The target is a DUF4286 family protein from a Chloroflexota bacterium.

Target sequence, possibly a single domain: MATKKGNGLLMVYSDVAAEDDEEYNRWYNEEHIPERLSIPGVLNAARYEAVQGGPRYLACYELESAETWYSAAWQKWLDEPTEWSKRMSPSVIGTAYIRNLYTRIYPDILSEEIRTIRNVTRSSCGPDVSTRRDRRKI

Starting nanobody, numbered sequentially along the chain: QVQLVETGGGLVQPGGSLKLSCAASGSTESIDAMGWYRQAPGKQRELVATMLSSGSIISEDSVKGRFTISRDNAKNTVYLQMNSLKPEDTAVYYCNAQAFRYSGGRYWGQGTQVTVSS

Structure prediction before any mutation:
Amino acid sequence: MATKKGNGLLMVYSDVAAEDDEEYNRWYNEEHIPERLSIPGVLNAARYEAVQGGPRYLACYELESAETWYSAAWQKWLDEPTEWSKRMSPSVIGTAYIRNLYTRIYPDILSEEIRTIRNVTRSSCGPDVSTRRDRRKI
Amino acid sequence: QVQLVETGGGLVQPGGSLKLSCAASGSTESIDAMGWYRQAPGKQRELVATMLSSGSIISEDSVKGRFTISRDNAKNTVYLQMNSLKPEDTAVYYCNAQAFRYSGGRYWGQGTQVTVSS
């Protein structure tokens, strides 16, 4: 199976005031990222801090497709945020806030399908070849 | 501020057609997506179709081939042509506009009823 499969990318850029920074990062890392990762079609999520340019923060979500953001599951979280999210969301406390939603144009989905087809048709003729056991002990 | 006005709902027999219209007014230059969601009695609101500023279309699989979304940029208006309507399409259809670049950027119309009844 491919480790990354998706045609969608959501990028959320933000700045916050200095006094909000510590709680903003705790909210994002402890509640919000796990919450987003729980949504069907969210494949991966990570946060970044700018070393050049801005806004200072970027949350990057790898999605099955752009449709994932529009799914009922995602929209329900937007309609019914937690109390912490009501206070800490970048749309509420951000001094800058930008979201962009993208669809993948390269490489195309055929490369993902080719890898998937190969995995389905692969056969193994023998027991586990455990050459790595020489390196690892229990 | 963005205001959305839907028109075109109504009562139609199975197999019939309707065309919904949604006109946006106000600060529309920030809008990155416009489209429709629907909510049937006792169900959650769900995506029907949306058109992104890029021209890309996202639509629910159950309506593909039957519903067509289009846009008139000069009028800030999107249309939903609904063909081959089924009783399962009965719902309130809400226009939605989204501005991904700016805070507070989700806007809803008041909804228009579509009823497909034999």
């Amino acid at each position: 199976m491919a480790t990354k499969k998706g045609n969608g990318l959501l990028m959320v850029y933000s700045d916050v005031a200095a006094e909000d920074d510590e709680e903003y990062n705790r909210w994002y890392n402890e509640e919000h990222i796990p919450e987003r990762l729980s949504i069907p079609g969210v494949l991966n999520a990570a946060r970044y801090e700018a070393v050049q340019g801005g806004p200072r923060y970027l949350a990057c979500y790898e999605l099955e497709s752009a449709e994932t953001w529009y799914s009922a599951a995602w929209q329900k979280w937007l309609d019914e945020p937690t109390e912490w999210s009501k206070r800490m969301s970048p749309s509420v406390i951000g001094t800058a806030y930008i979201r962009n939603l993208y669809t993948r144009i390269y490489p195309d989905i055929l490369s993902e399908e080719i890898r998937t087809i190969r995995n389905v048709t692969r056969s193994s003729c023998g027991p586990d070849v455990s050459t790595r056991r020489d390196r690892r002990k229990i | 501020q963005v205001q959305l006005v839907e028109t075109g709902g109504g009562l139609v027999q199975p197999g019939g057609s309707l065309k919904l219209s949604c006109a946006a007014s106000g600060s529309t230059e920030s809008i990155d997506a416009m489209g429709w969601y629907r909510q049937a009695p006792g169900k959650q609101r769900e995506l029907v179709a949306t058109m992104l500023s890029s021209g890309s279309i996202i639509s629910e699989d159950s309506v593909k081939g039957r519903f067509t979304i289009s846009r008139d940029n000069a009028k800030n208006t999107v249309y939903l042509q609904m063909n081959s309507l089924k009783p399962e399409d009965t719902a309130v259809y809400y226009c939605n506009a989204q501005a991904f670049r700016y805070s507070g950027g989700r806007y809803w119309g008041q909804g228009t009823q579509v009823t497909v009844s034999s």

All structures and binding outcomes here are computed predictions, with no experimental measurement behind them.

The first candidate carried R106Y in the binder's CDR3. The arginine had hydrogen-bonded to target Q75, rested against L78 and formed a salt bridge with D79. Predicted affinity decreased sharply, and no reliable binding mode emerged. Tyrosine lacks the positive charge that paired with D79, which probably mattered.

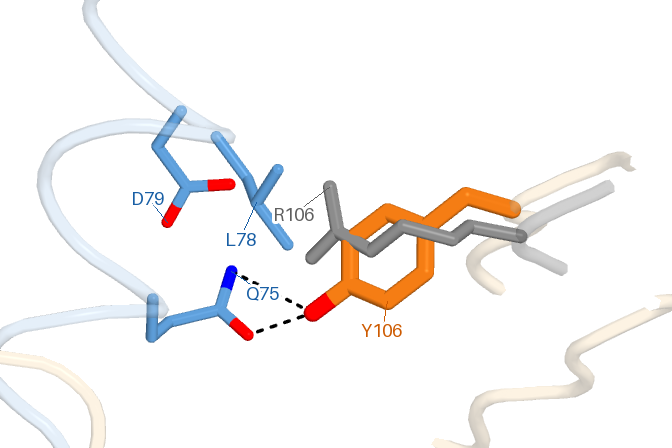
R106Y beside target Q75, L78 and D79, with the old side chain in gray, the new one in orange and target residues in blue. In every panel, a dashed line is a polar contact in that particular model; the text counts only contacts that most of the models share.

F100L/R101Y changed adjacent CDR3 residues. Binder F100 had lain against target W69, R99 and L101, while binder R101 only grazed the target strand from Y97 to N100. The pair was computed to be highly unfavorable, and the nanobody could not be placed with confidence. Losing the well-packed ring is a plausible cause, but neither mutation was tested alone.

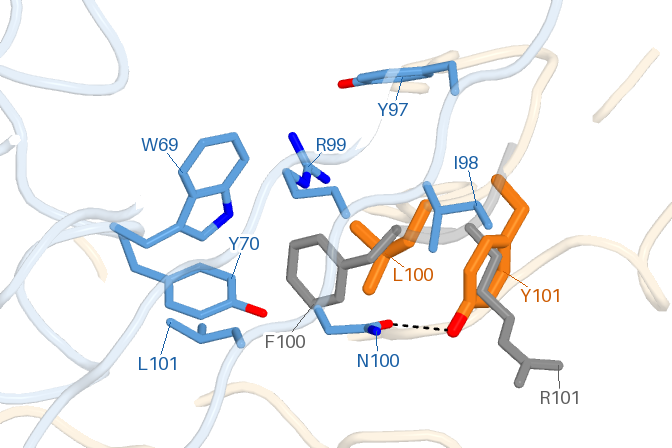
F100L/R101Y with target W69, Y70 and the stretch from Y97 to L101.

Y102R/G104L altered CDR3 where binder Y102 brushed target Y97 and G104 made no lasting contact. This candidate was a better predicted binder and became the best design so far. R102 packed against target I98, and L104 against target S91. Binder Q98 gained a hydrogen bond to target Q75, and binder R101 engaged target I98 and N100, although S103 no longer packed against target Y97. The loop seems to have settled more fully onto the target, through either mutation or both.

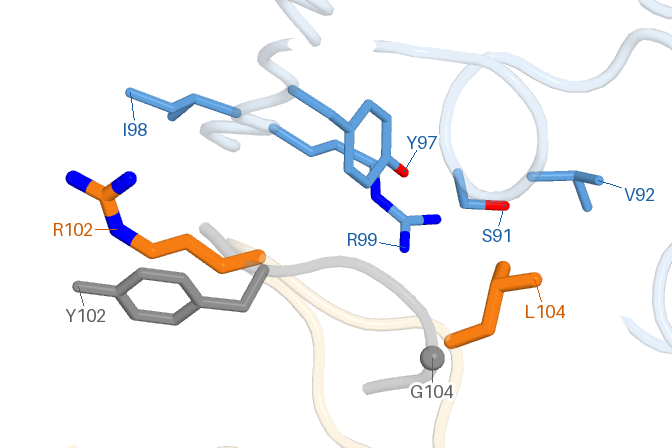
Y102R/G104L near target S91, V92, Y97, I98 and R99.

On that background, R106D replaced the arginine that met target Q75, L78 and D79. It was predicted to destabilize the complex severely, and no dependable pose was found. Aspartate is short and would bring a negative charge toward D79. Together with the tyrosine result, this suggests a need for a long, positive side chain.

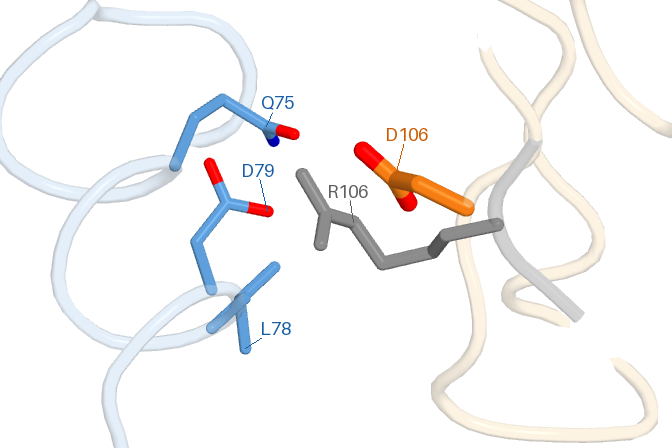
R106D laid onto the earlier design's pose, with target Q75, L78 and D79.

F100E removed a ring that by then touched target L10, W69, R99, N100 and L101, at a position whose backbone hydrogen-bonded to R99. The mutation was predicted to diminish binding. Glutamate only skimmed target W69 and L78, and neighboring binder R101 lost its hold on the target strand, although R106 gained a hydrogen bond to the backbone of target L78. A carboxylate is probably a poor substitute for a broad nonpolar face in this largely hydrophobic patch.

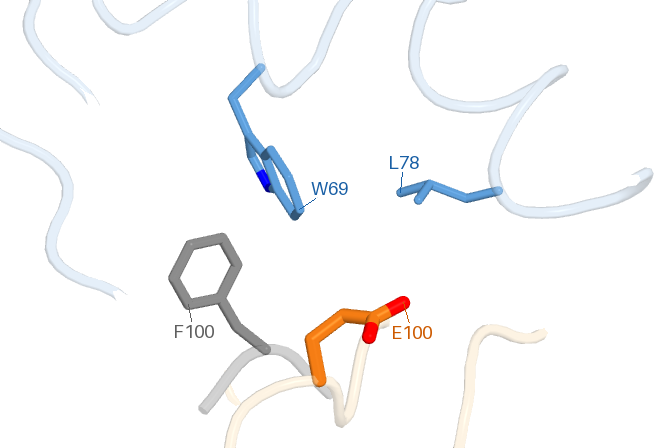
F100E near target W69 and L78, with the old binder laid onto the new pose.

Next came R101N. The binder's arginine had packed against target I98, hydrogen-bonded to N100 and paired backbone to backbone with R99. Predicted affinity decreased. Asparagine made only faint contact with target R99 and N100, and a new salt bridge from framework R45 to target D79 did not make up the difference. The shorter side chain probably lacked the reach to lie along the strand.

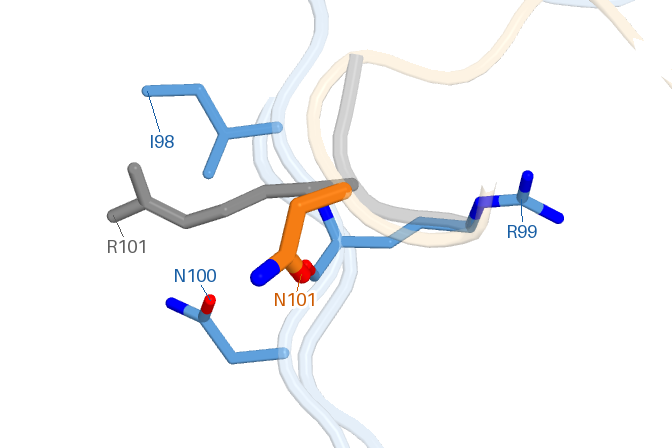
R101N alongside target I98, R99 and N100.

S103I changed a CDR3 serine whose backbone hydrogen-bonded to target R99. Predicted affinity was essentially unchanged, so the serine stayed. Isoleucine sat loosely near target Y97 and R99. Binder L47, I58 and L104 gained packing while F100 lost some, and these changes may have offset one another.

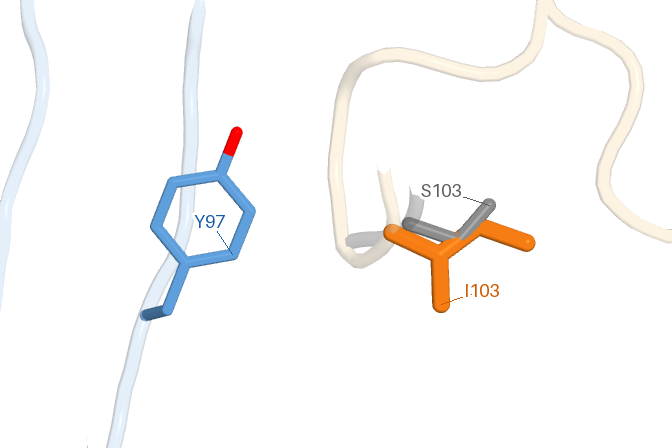
S103I next to target Y97.

In CDR2, I58G removed a side chain that leaned on target E67 and Y70. The mutation was predicted to stabilize the complex and was carried forward. Glycine scarcely reached E67, but framework Y37 now packed against target Y70, and framework L47 against both E67 and Y70. Binder R101 gave up its packing on target I98 and its backbone pairing with R99. Removing bulk may have let the target helix sit closer to the framework.

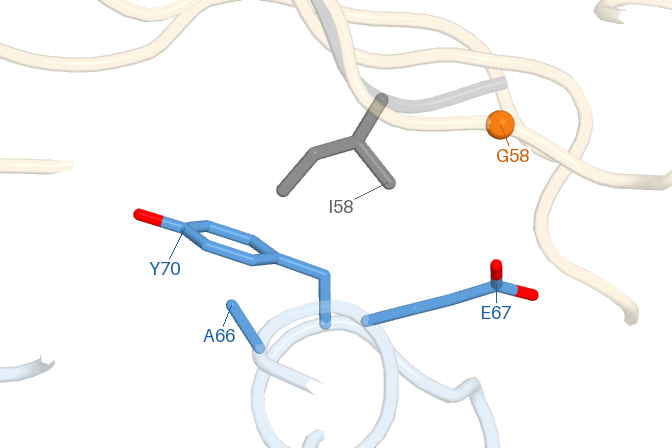
I58G facing target A66, E67 and Y70.

I57L modified the adjacent CDR2 residue, which rested on target A66, E67 and Y70. It was computed to be favorable, giving a new best design so far. Leucine touched the same residues, so the contacts do not explain the gain. Its different branching may simply fit the helix surface better.

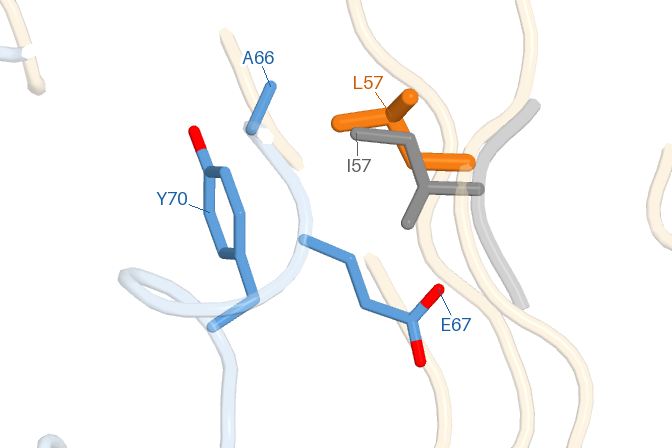
I57L against target A66, E67 and Y70.

D32S/R106L combined a mutation at a CDR1 residue lacking stable target contact with replacement of the arginine that held target Q75, L78 and D79. The candidate was a far poorer predicted binder. The nanobody adopted a different pose, with L106 against target L37 and L43 and S32 still uninvolved. Leucine can form neither the salt bridge nor the side-chain hydrogen bonds, which fits the earlier losses at 106, though D32S may have contributed.

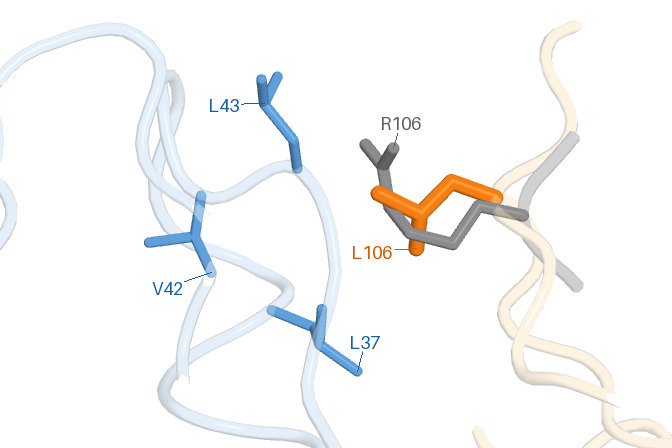
R106L near target L37, V42 and L43, with the old binder laid onto the new pose.

Q98E/R102S came next, both in CDR3. Binder Q98 had hydrogen-bonded to target W69 and Q75 and packed against Y70, while R102 by then only brushed target Y97. Predicted affinity fell steeply. In a shifted pose, E98 merely packed against W69, S102 stayed marginal, and binder A33 and Y37 lost contact with target Y70. Exchanging an amide for a charged group that cannot donate hydrogen bonds is the likelier cause, although the pair was not separated.

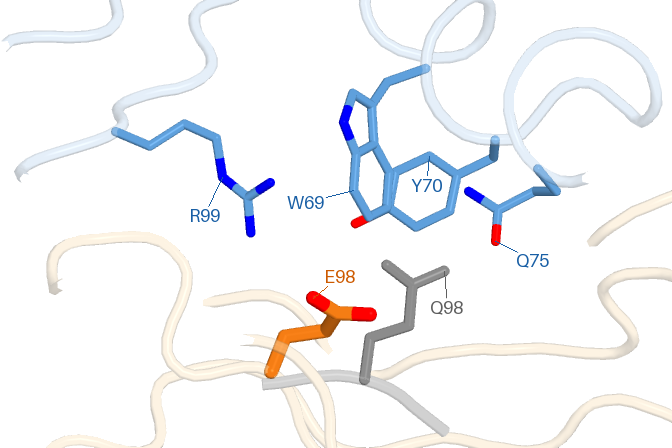
Q98E among target W69, Y70, Q75 and R99.

S103E replaced a serine that now lay only lightly against target Y97 and R99. It was computed to be about neutral and was not kept. Glutamate packed against target S91, while binder Q98 lost its hydrogen bond to target W69. Having accepted both isoleucine and glutamate, position 103 appeared to be a tolerant edge of the interface.

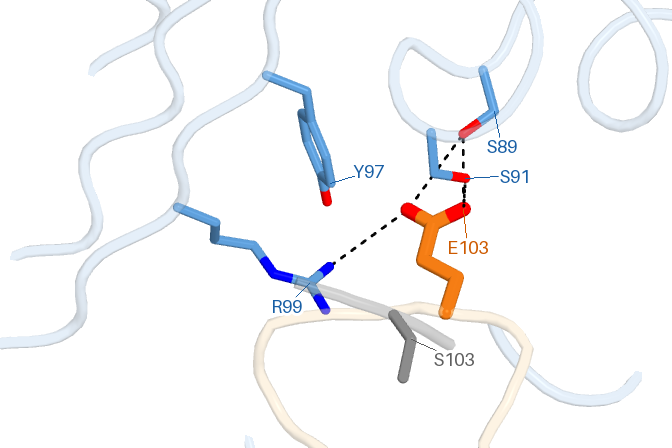
S103E near target S89, S91, Y97 and R99, with the old binder laid onto the new pose.

D32Y/Q98A changed the noncontacting CDR1 aspartate and the glutamine that engaged target W69, Y70 and Q75. The combination was predicted to diminish binding greatly, and it yielded no trustworthy pose. Alanine cannot supply the glutamine's hydrogen bonds, which again points to position 98, but an effect of the bulky Y32 cannot be excluded.

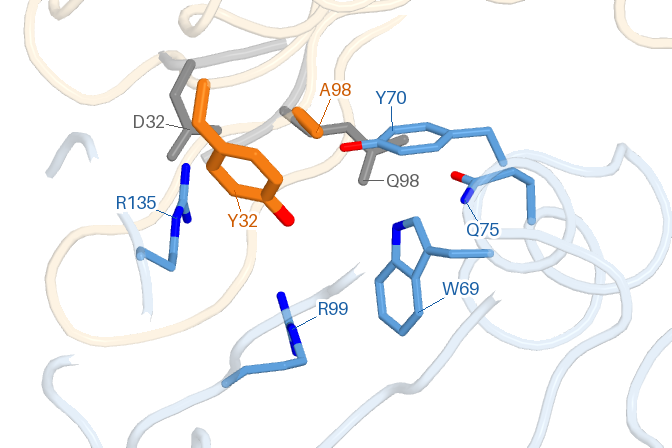
D32Y/Q98A laid onto the earlier design's pose, with target W69, Y70, Q75, R99 and R135.

L104H exchanged the CDR3 leucine that packed against target S91. Predicted binding hardly moved, and leucine was retained. Histidine touched S91 only lightly, suggesting that close packing there contributed little.

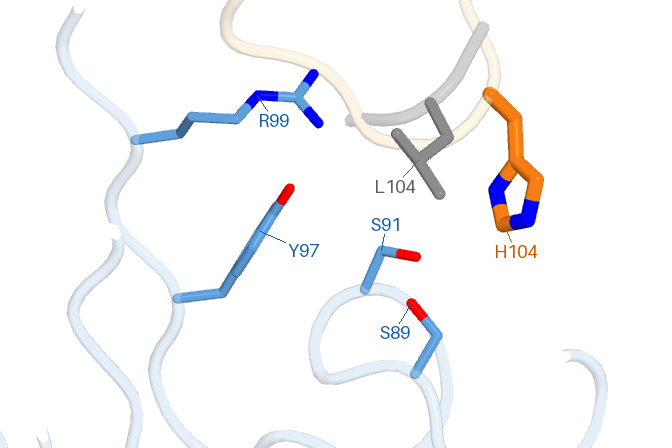
L104H near target S89, S91, Y97 and R99.

D32S/L52H altered the same CDR1 aspartate along with a CDR2 leucine lying against target Y70. This was computed to be strongly unfavorable, leaving the binding mode unresolved. A polar imidazole may cover the tyrosine ring less well than leucine does. However, every candidate mutated at D32 fared badly, so an indirect role for that residue remained possible.

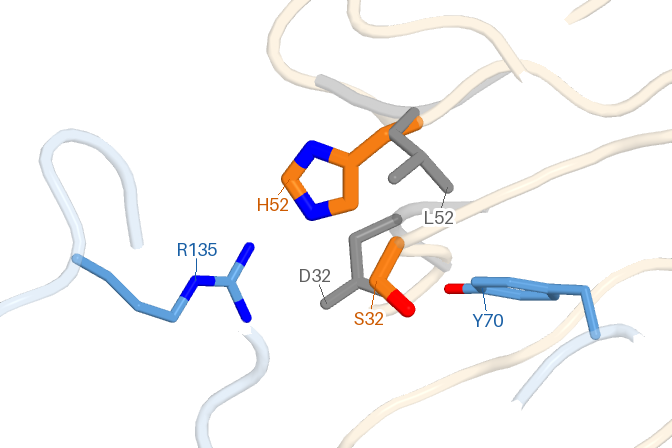
D32S/L52H laid onto the earlier design's pose, with target Y70 and R135.

E29S/L104F changed a CDR1 glutamate with no persistent target contact and the leucine beside target S91. Predicted affinity decreased, and the candidate was set aside. S29 stayed off the target, while F104 packed against target W69, L78 and R99 instead of S91. The large ring may have crowded the area used by binder F100 and R106, though E29S could share responsibility.

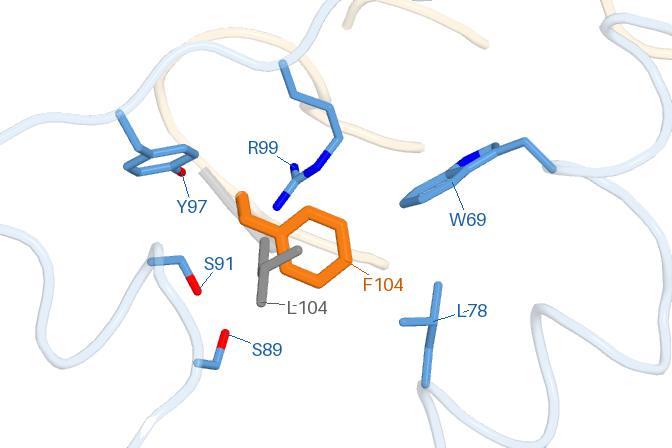
L104F with target W69, L78, S89, S91, Y97 and R99.

The best design overall carried I57L/I58G/Y102R/G104L. It was a far better predicted binder than the starting nanobody, with moderate confidence in its modelled interface.

Final sequence: QVQLVETGGGLVQPGGSLKLSCAASGSTESIDAMGWYRQAPGKQRELVATMLSSGSLGSEDSVKGRFTISRDNAKNTVYLQMNSLKPEDTAVYYCNAQAFRRSLGRYWGQGTQVTVSS

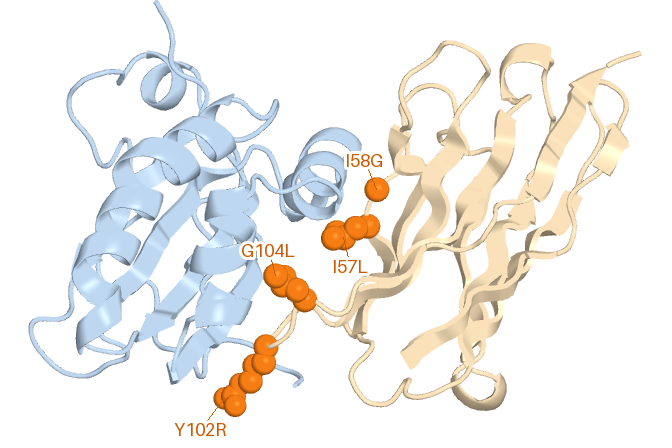
The final complex, with the target in pale blue, the binder in pale orange and side chains that differ from the start as orange spheres.

For this target, the predictions favor a binder that surrounds Y70 with nonpolar and aromatic surface, supplied here by A33, Y37, L47, T50, L52 and L57. Leucine is preferred to isoleucine at binder position 57, and glycine to isoleucine at 58. In CDR3, they favor an aromatic F100 against target L10, W69, R99 and L101, and a long R101 reaching target N100. They also favor R106 for its salt bridge to target D79 and hydrogen bonding to Q75, with framework W108 bonding to D79 as well. A neutral Q98 that hydrogen-bonds to target W69 and Q75 appears important, though it was only changed alongside other residues.

Binder position 103 is permissive, and 104 accepts leucine or histidine. The predictions argue against losing the positive charge at 106, placing an acid at 100 or shortening 101. On the less certain evidence of paired mutations, they also discourage glutamate or alanine at 98, histidine at 52, phenylalanine at 104 and changes to D32.